# Side-chain substitutions in a minibinder for a RiboL-PSP-HEPN protein

The target is a RiboL-PSP-HEPN domain-containing protein from Pasteurellaceae.

Target sequence: MNIDTFESYINEQNEWAQEKDCYDIAIFRCWIKFEKFLIYKFVEYSTKPFGSEDIRRLKFDDESHFKAFLKGERSYIEYMSKIEKLSQHIFKNNKNPFEILISDQNYSNVFKDLVAIRNYIAHESEEAERKYINRIFSSNPKRMIPVNDYLKSWKDRKKAESCYSFYVRGIKEMSKLIELPIF

Starting binder sequence: MTDDELIDELRRLAREARASGSGSEASARRFNTVASEILRRRFDLLEGGEAVRIVVAAIRERRQ

Backbone model:
């Protein structure tokens, strides 16, 4: 899915979340689409030249070839270590379009937060709950609250930015910087 | 460097690269350094996504 389609979907979820008071479901859907966007960009960057420049260590013939490779590595890119390892195998040093997810501490933290939130929403297991608490409420675990309430709470009261808005902005920013890498 | 100086430098580097084509390796490295510093400051430098918007616009100009 291209970036225009991705951003349109995110905007639709933002409106729906506010209308239905379902920020947890909305952020889950946004994250799933972001995973699909990442796979789409991995396919694009690994199967085609990057303008006049070749940024690849590993070249794939087409999407089918790339997905067969992912099947061998499991097709999930929801964990930071998997994205780091995968992108470092595929792309040359200093020419990695996904470097921003690895090297920027704030985007890395947004990514890790969203993985924990997504897993808790999807699984509702004691392990997923523990990881959610440890990730999001590490400084004060006793203040743990349900995901929807957390997402409605302030990330930055001064800027009137909710946790939901903070994460969606992070997803949009990451997608833009992956679509238009700095190098 | 001040925030304004970094933004001015980024825009200057983008215009120079656009004018000369691909630019030099040193110019590209300087662009990456300046863009990365602007992004590092994004929560203190500018309101909501402005730093990213500035960097993305400069990347587009640099690449045409």
């Amino acid at each position: 899915m291209n970036i225009d389609t991705f951003e349109s979907y995110i905007n639709e979820q933002n409106e729906w979340a506010q209308e239905k008071d379902c920020y947890d479901i909305a952020i889950f859907r946004c994250w799933i689409k972001f995973e699909k966007f990442l796979i789409y960009k991995f396919v694009e960057y690994s199967t085609k030249p990057f303008g006049s420049e070749d940024i690849r260590r590993l070249k794939f013939d087409d999407e089918s070839h790339f997905k067969a490779f992912l099947k061998g590595e499991r097709s999930y890119i929801e964990y930071m270590s998997k994205i780091e390892k995968l992108s470092q195998h595929i792309f040359k040093n200093n020419k990695n379009p996904f470097e921003i997810l690895i090297s920027d501490q704030n985007y890395s933290n947004v990514f890790k937060d969203l993985v924990a939130i997504r897993n808790y929403i999807a699984h509702e297991s004691e392990e997923a709950e523990r990881k959610y608490i440890n990730r999001i409420f590490s400084s004060n675990p006793k203040r743990m609250i349900p995901v929807n309430d957390y997402l409605k709470s302030w990330k930055d009261r001064k800027k009137a930015e909710s946790c939901y808005s903070f994460y969606v902005r992070g997803i949009k920013e990451m997608s833009k910087l992956i679509e238009l890498p700095i190098f | 460097m001040t925030d304004d100086e970094l933004i001015d430098e980024l825009r200057r580097l983008a215009r120079e690269a656009r004018a000369s084509g691909s630019g030099s390796e040193a110019s590209a490295r300087r662009f990456n350094t300046v863009a990365s510093e602007i992004l590092r400051r994004r929560f203190d430098l500018l309101e909501g996504g402005e730093a990213v918007r500035i960097v993305v616009a400069a990347i587009r100009e640099r690449r045409q």

All structures and binding outcomes here are computed, and none has been tested experimentally.

## 1. Is changing the binder's arginine 62 to methionine likely to strengthen binding?

Prediction: No, it probably weakens it. Arg62, in helix 3, only grazes the target's Phe183, and the methionine design cannot be placed reliably on the target. So faint a contact does not explain the decline.

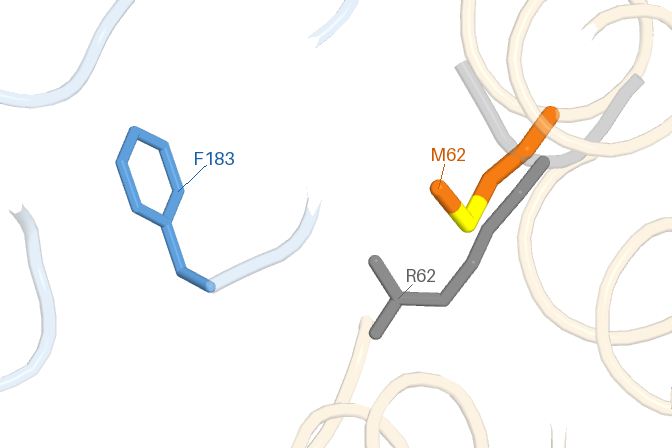
Arginine 62 (gray) to methionine (orange), with the target's Phe183 (blue). Here and below, any dashes link polar atoms that lie close in one sampled model; the text follows the consensus of the predictions, so the two can differ.

## 2. If we change valine 52 to alanine, should the binder improve?

Prediction: No, expect a decline. Val52, in helix 3, rests against the target's Glu173 and Leu177. With alanine the binding arrangement becomes uncertain, perhaps because a lone methyl group cannot fill that space.

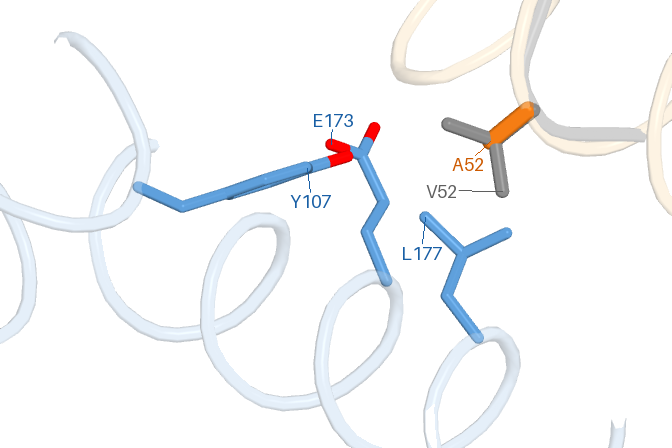
Valine 52 to alanine, overlaid on the baseline pose, with target Tyr107, Glu173 and Leu177.

## 3. How should asparagine 32 to lysine rank against the baseline?

Prediction: Far above it. Asn32, in helix 2, lies against the target's Ile182. Lysine preserves that contact and adds a salt bridge to target Glu99, apparently using both its long hydrocarbon stem and its positive tip. This design becomes the baseline.

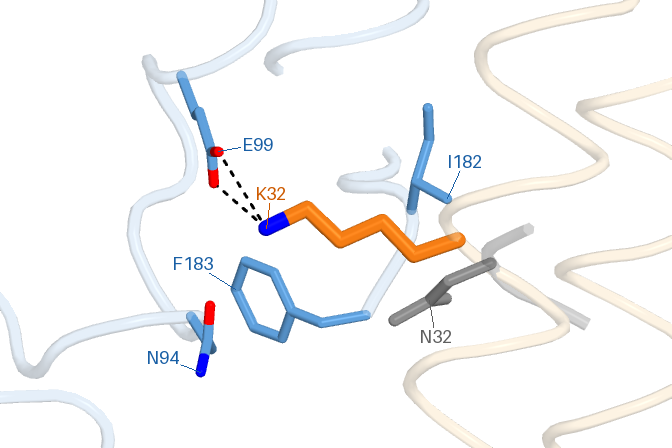
Asparagine 32 to lysine, with target Glu99 and Ile182.

## 4. How does serine 36 to glutamine alter recognition of the target?

Prediction: Recognition is essentially unchanged. Ser36, in helix 2, has no stable partner, and glutamine merely brushes the target's Glu99 and Ser103. Elsewhere, the binder's Gly49 loses a backbone hydrogen bond to target Glu173. Serine stays.

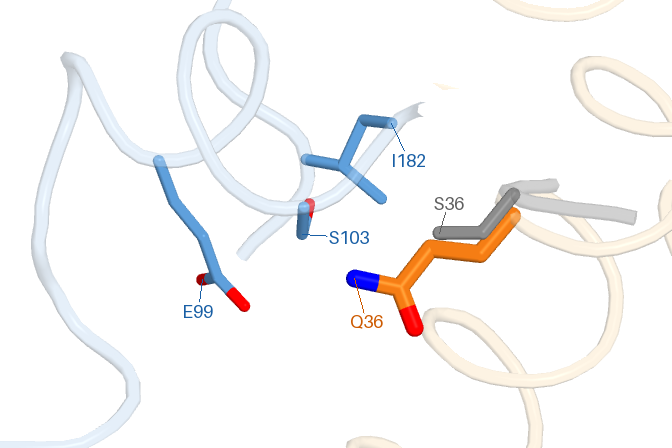
Serine 36 to glutamine, with target Glu99, Ser103 and Ile182.

## 5. Is glycine 49 to lysine positive, negative or null for affinity?

Prediction: Negative, most likely. This loop position trades its backbone hydrogen bond to target Glu173 for a glancing contact with target Arg169, and the binder's Val52 loses its packing against target Lys176. The previous design loses the same bond without a clear penalty, so the packing or glycine's backbone flexibility may matter more.

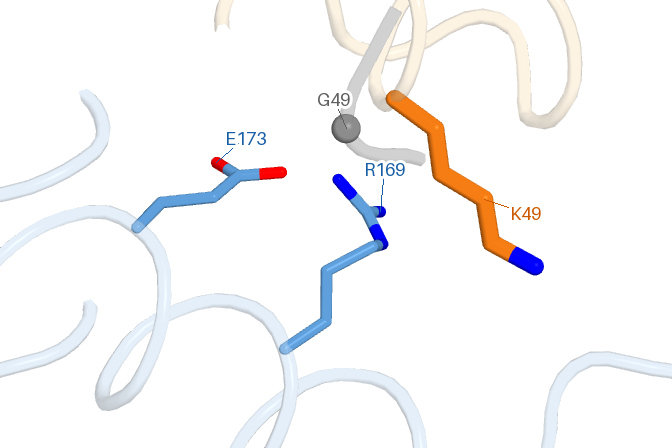
Glycine 49 to lysine, with target Arg169 and Glu173.

## 6. Would phenylalanine 43 to tyrosine disrupt binding?

Prediction: Yes, binding is expected to weaken. Phe43, in the binder's loop, nestles against the target's Asn106, Tyr107 and Phe166. Tyrosine retains only Phe166 of these, while gaining packing against target Arg169 and a backbone hydrogen bond to target Lys159. The added hydroxyl may push the ring out of its preferred seat.

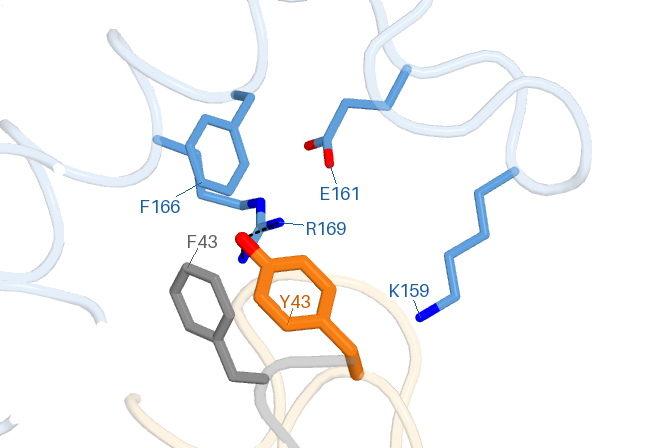
Phenylalanine 43 to tyrosine, with the baseline overlaid on the new pose beside target Lys159, Phe166 and Arg169.

## 7. Is phenylalanine 43 to valine likely to strengthen binding?

Prediction: No, it probably weakens it greatly. The ring's packing disappears, leaving only a light touch on the target's Asn106. Valine is hydrophobic but seems too short to reach target Tyr107 and Phe166.

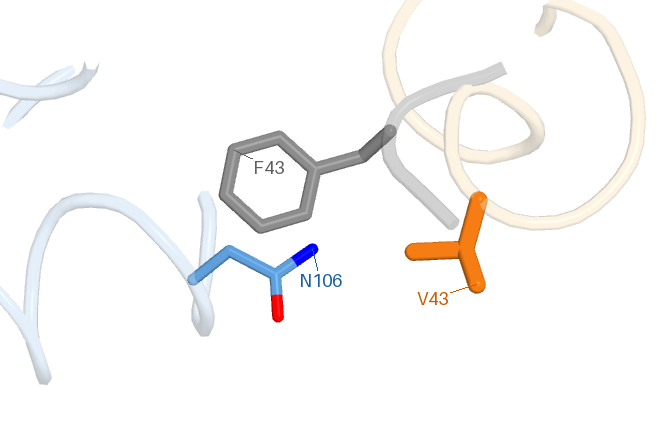
Phenylalanine 43 to valine, with the baseline overlaid on the new pose beside target Asn106.

## 8. If we change arginine 62 to isoleucine, should the binder improve?

Prediction: No, expect a decline. Arginine's marginal contact with target Phe183 gives way to no lasting contact. Both hydrophobic replacements fare worse, suggesting a preference for a charged or polar residue, though the contacts do not show why.

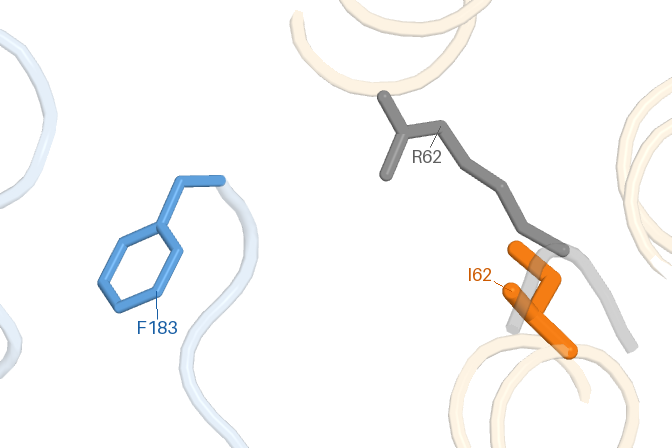
Arginine 62 to isoleucine, with target Phe183.

## 9. How should leucine 39 to lysine rank against the baseline?

Prediction: Far below it. Leu39, in helix 2, makes a hydrophobic contact with the target's Leu177. The lysine design finds no convincing docked position, plausibly because burying a charge there is costly.

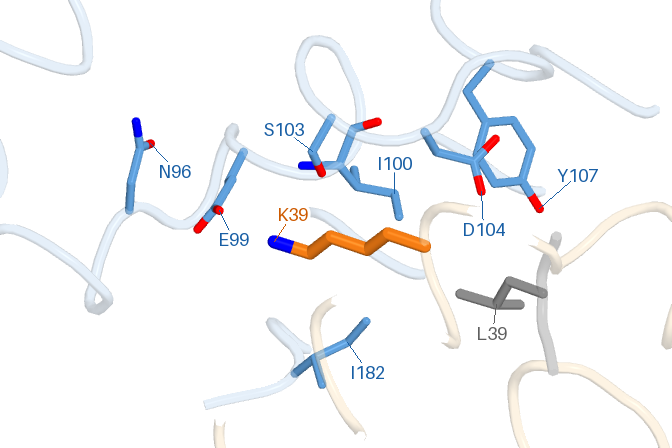
Leucine 39 to lysine, overlaid on the baseline pose, with target Ile100, Asp104, Tyr107 and Ile182.

## 10. How does leucine 39 to glutamine alter recognition of the target?

Prediction: Recognition worsens sharply. Without leucine against target Leu177, the binder's placement is again uncertain. Glutamine is neutral, so charge alone cannot explain both results. The site appears to need a nonpolar side chain.

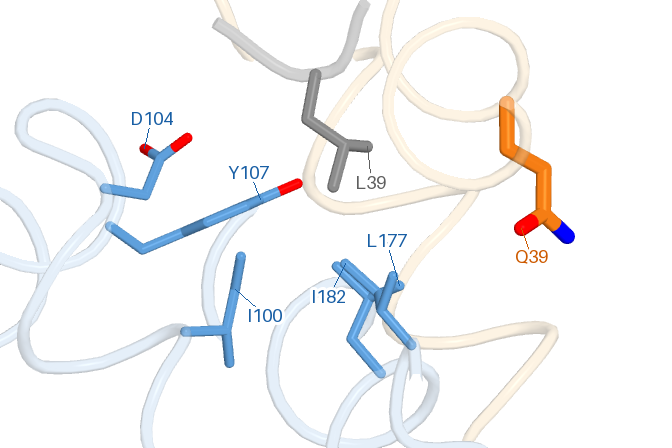
Leucine 39 to glutamine, overlaid on the baseline pose, with target Ile100, Tyr107 and Leu177.

## 11. Is arginine 40 to histidine positive, negative or null for affinity?

Prediction: Positive, most likely. Arg40, in helix 2, only skims the target's Asp104 and Asn106. Histidine forms a hydrogen bond with the former and a backbone hydrogen bond with the latter. Its compact polar ring may fit this patch better than a long, flexible chain. His40 joins Lys32 in the baseline.

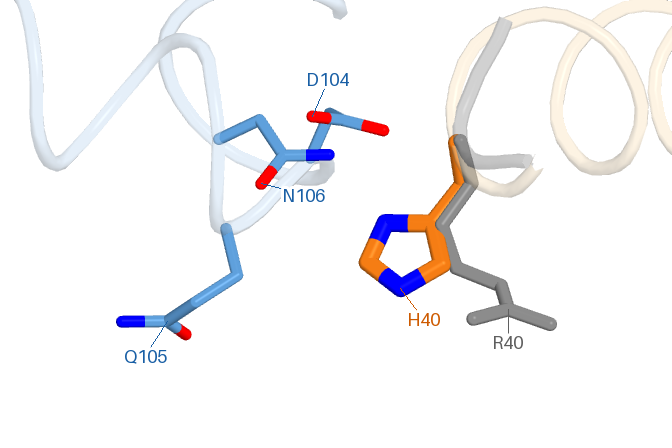
Arginine 40 to histidine, with target Asp104, Gln105 and Asn106.

## 12. Would leucine 45 to threonine disrupt binding?

Prediction: No, it is expected to enhance binding. Leu45, in the loop, hardly reaches the target's Lys159. Threonine makes a backbone hydrogen bond to that residue, while the binder's Asp44 loses its own. Since one bond replaces another, the gain may reflect a better-seated loop. Thr45 is carried forward.

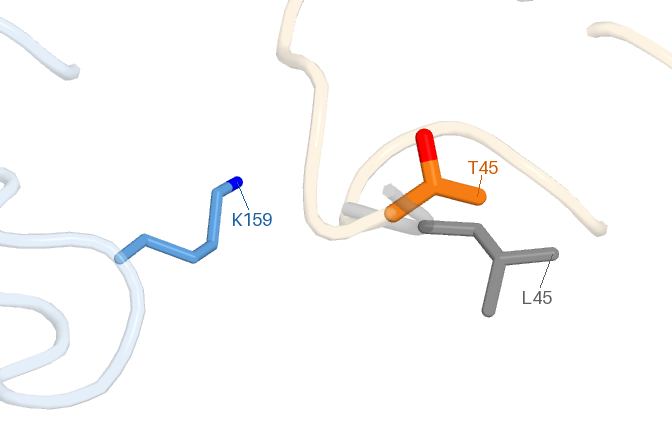
Leucine 45 to threonine, with target Lys159.

## 13. Is lysine 32 to leucine likely to strengthen binding?

Prediction: No, it probably weakens it severely. Leucine still meets target Ile182 but cannot form the salt bridge to target Glu99. The binder's Asp44 also loses salt bridges to the target's Lys159 and Arg169, although it escapes the like charge of target Glu161. Together with the asparagine comparison, this suggests that lysine's charge is its main advantage.

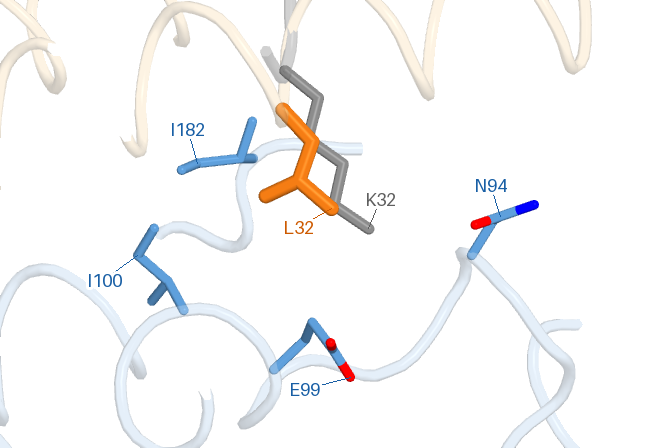
Lysine 32 to leucine, with target Glu99 and Ile182.

## 14. If we change phenylalanine 31 to tyrosine, should the binder improve?

Prediction: No, expect a steep decline. Phe31, in helix 2, presses against the target's Ile182, and the tyrosine design has no dependable bound arrangement. This hydrophobic setting may offer neither room nor a partner for a hydroxyl.

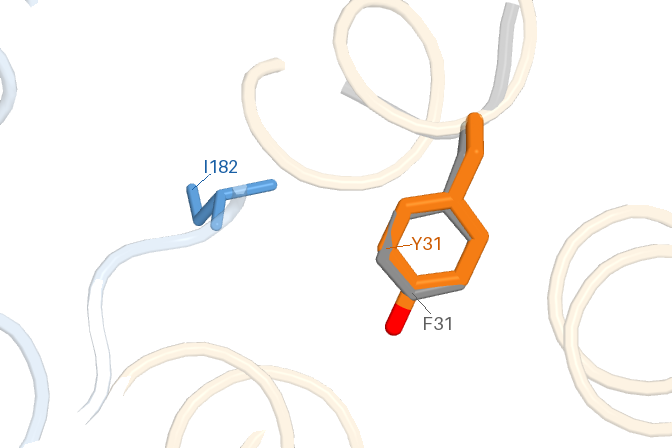
Phenylalanine 31 to tyrosine, overlaid on the baseline pose, with target Ile182.

## 15. How should phenylalanine 43 to isoleucine rank against the baseline?

Prediction: Far below it. In this baseline, Phe43 supplements its ring packing with a backbone hydrogen bond to target Arg169. Isoleucine holds none of these contacts, and the binder's His40 loses its hydrogen bonds to target Asp104 and Asn106. New packing between binder Arg42 and target Asn106 does not appear to compensate.

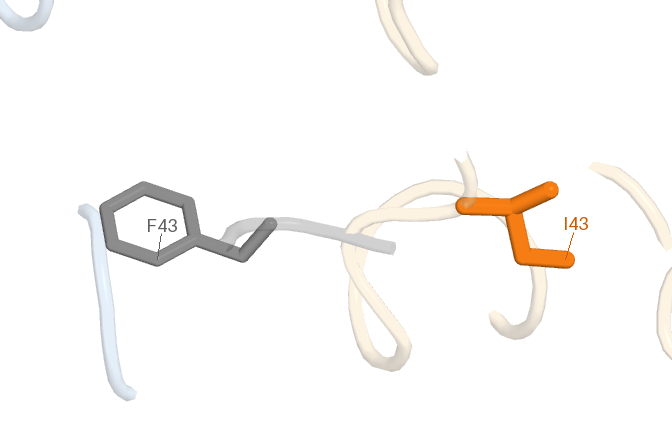
Phenylalanine 43 to isoleucine, with the baseline overlaid on the new pose.

## 16. How does phenylalanine 43 to leucine alter recognition of the target?

Prediction: Recognition becomes much worse. Unlike the ring, leucine makes no consistent target contact. The binder also loses the His40 hydrogen bond to target Asp104 and the Asp44 salt bridge to target Arg169. The flat aromatic ring seems to help position its neighbors.

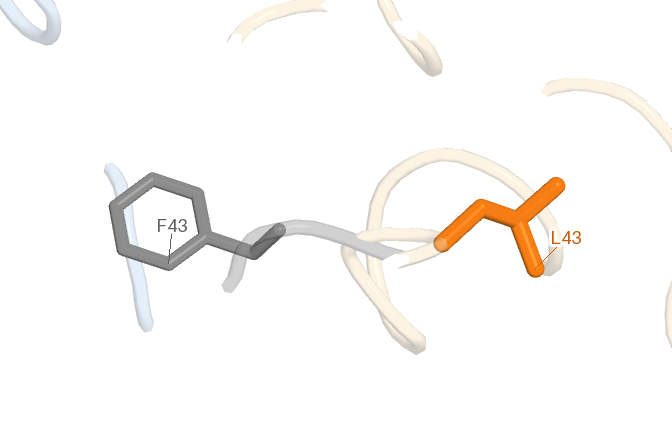
Phenylalanine 43 to leucine, with the baseline overlaid on the new pose.

## 17. Is phenylalanine 43 to lysine positive, negative or null for affinity?

Prediction: Strongly negative, most likely. Ring packing gives way to faint contacts with the target's Asn106 and Lys159, which respectively lose a hydrogen bond from binder His40 and a salt bridge from binder Asp44. Every nonaromatic replacement tried carries a large penalty, so the target's Tyr107 and Phe166 probably favor an aromatic partner.

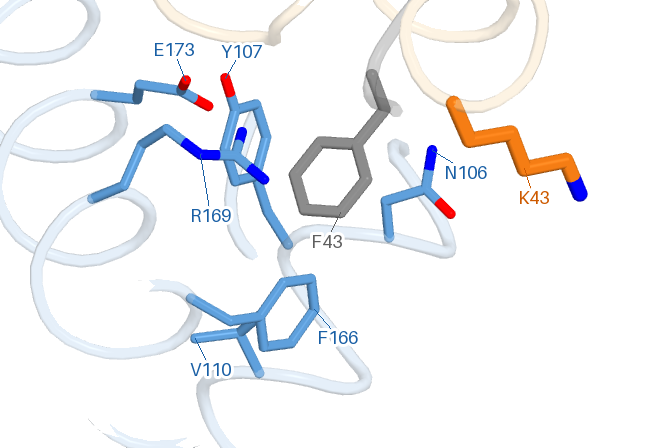
Phenylalanine 43 to lysine, with target Asn106, Tyr107, Phe166 and Arg169.

## 18. Would serine 36 to tyrosine disrupt binding?

Prediction: No, modeled binding looks undisturbed. Ser36 now lightly touches the target's Asp104 and Ile182, whereas tyrosine lies across its Glu99, Ile100, Ser103 and Ile182. A hydrogen bond to the backbone of target Phe183 also passes from binder Arg63 to Arg62. The contacts do not explain why extra packing brings no benefit. Serine stays.

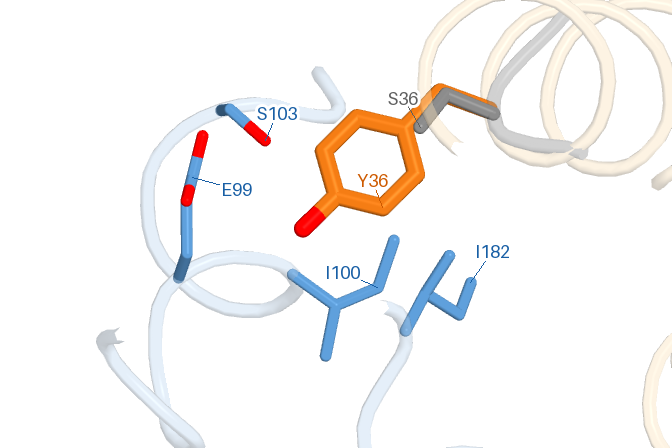
Serine 36 to tyrosine, with target Glu99, Ile100, Ser103 and Ile182.

## What this target wants from a binder

The best design combines asparagine 32 to lysine, arginine 40 to histidine and leucine 45 to threonine. It ranks far above the start in predicted binding, with a confidently modeled interface.

Final binder sequence: MTDDELIDELRRLAREARASGSGSEASARRFKTVASEILHRRFDTLEGGEAVRIVVAAIRERRQ

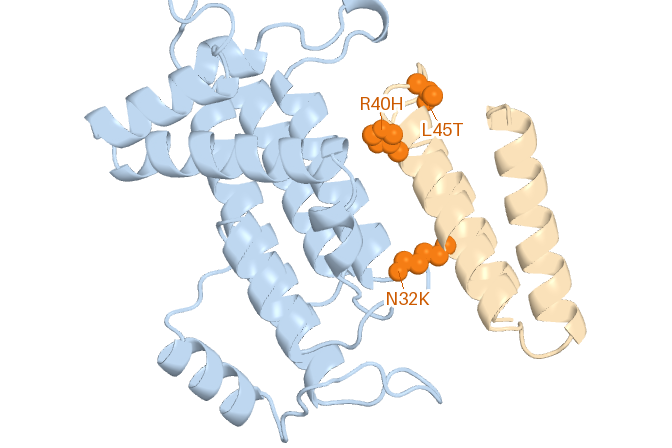
The final complex, with the target pale blue, the binder pale orange and the substituted side chains as orange spheres.

The predictions favor a hydrophobic center, with binder Phe31 against target Ile182, binder Leu39 and Val52 against target Leu177, and binder Phe43 against target Tyr107 and Phe166. The binder's Ala35, Val56 and Ile59 extend this surface, though none is varied here.

Around that center, they favor well-placed polar residues: a long, positive side chain at 32 for target Glu99, histidine at 40 for target Asp104 and Asn106, and threonine at 45 beside target Lys159. Position 36 tolerates larger side chains without benefit.

They disfavor polar residues at 39, alanine at 52, lysine in place of Gly49, and hydrophobic replacements at 32 or 62. Both interface phenylalanines, at 31 and 43, are best kept, since even an added hydroxyl is predicted to weaken binding.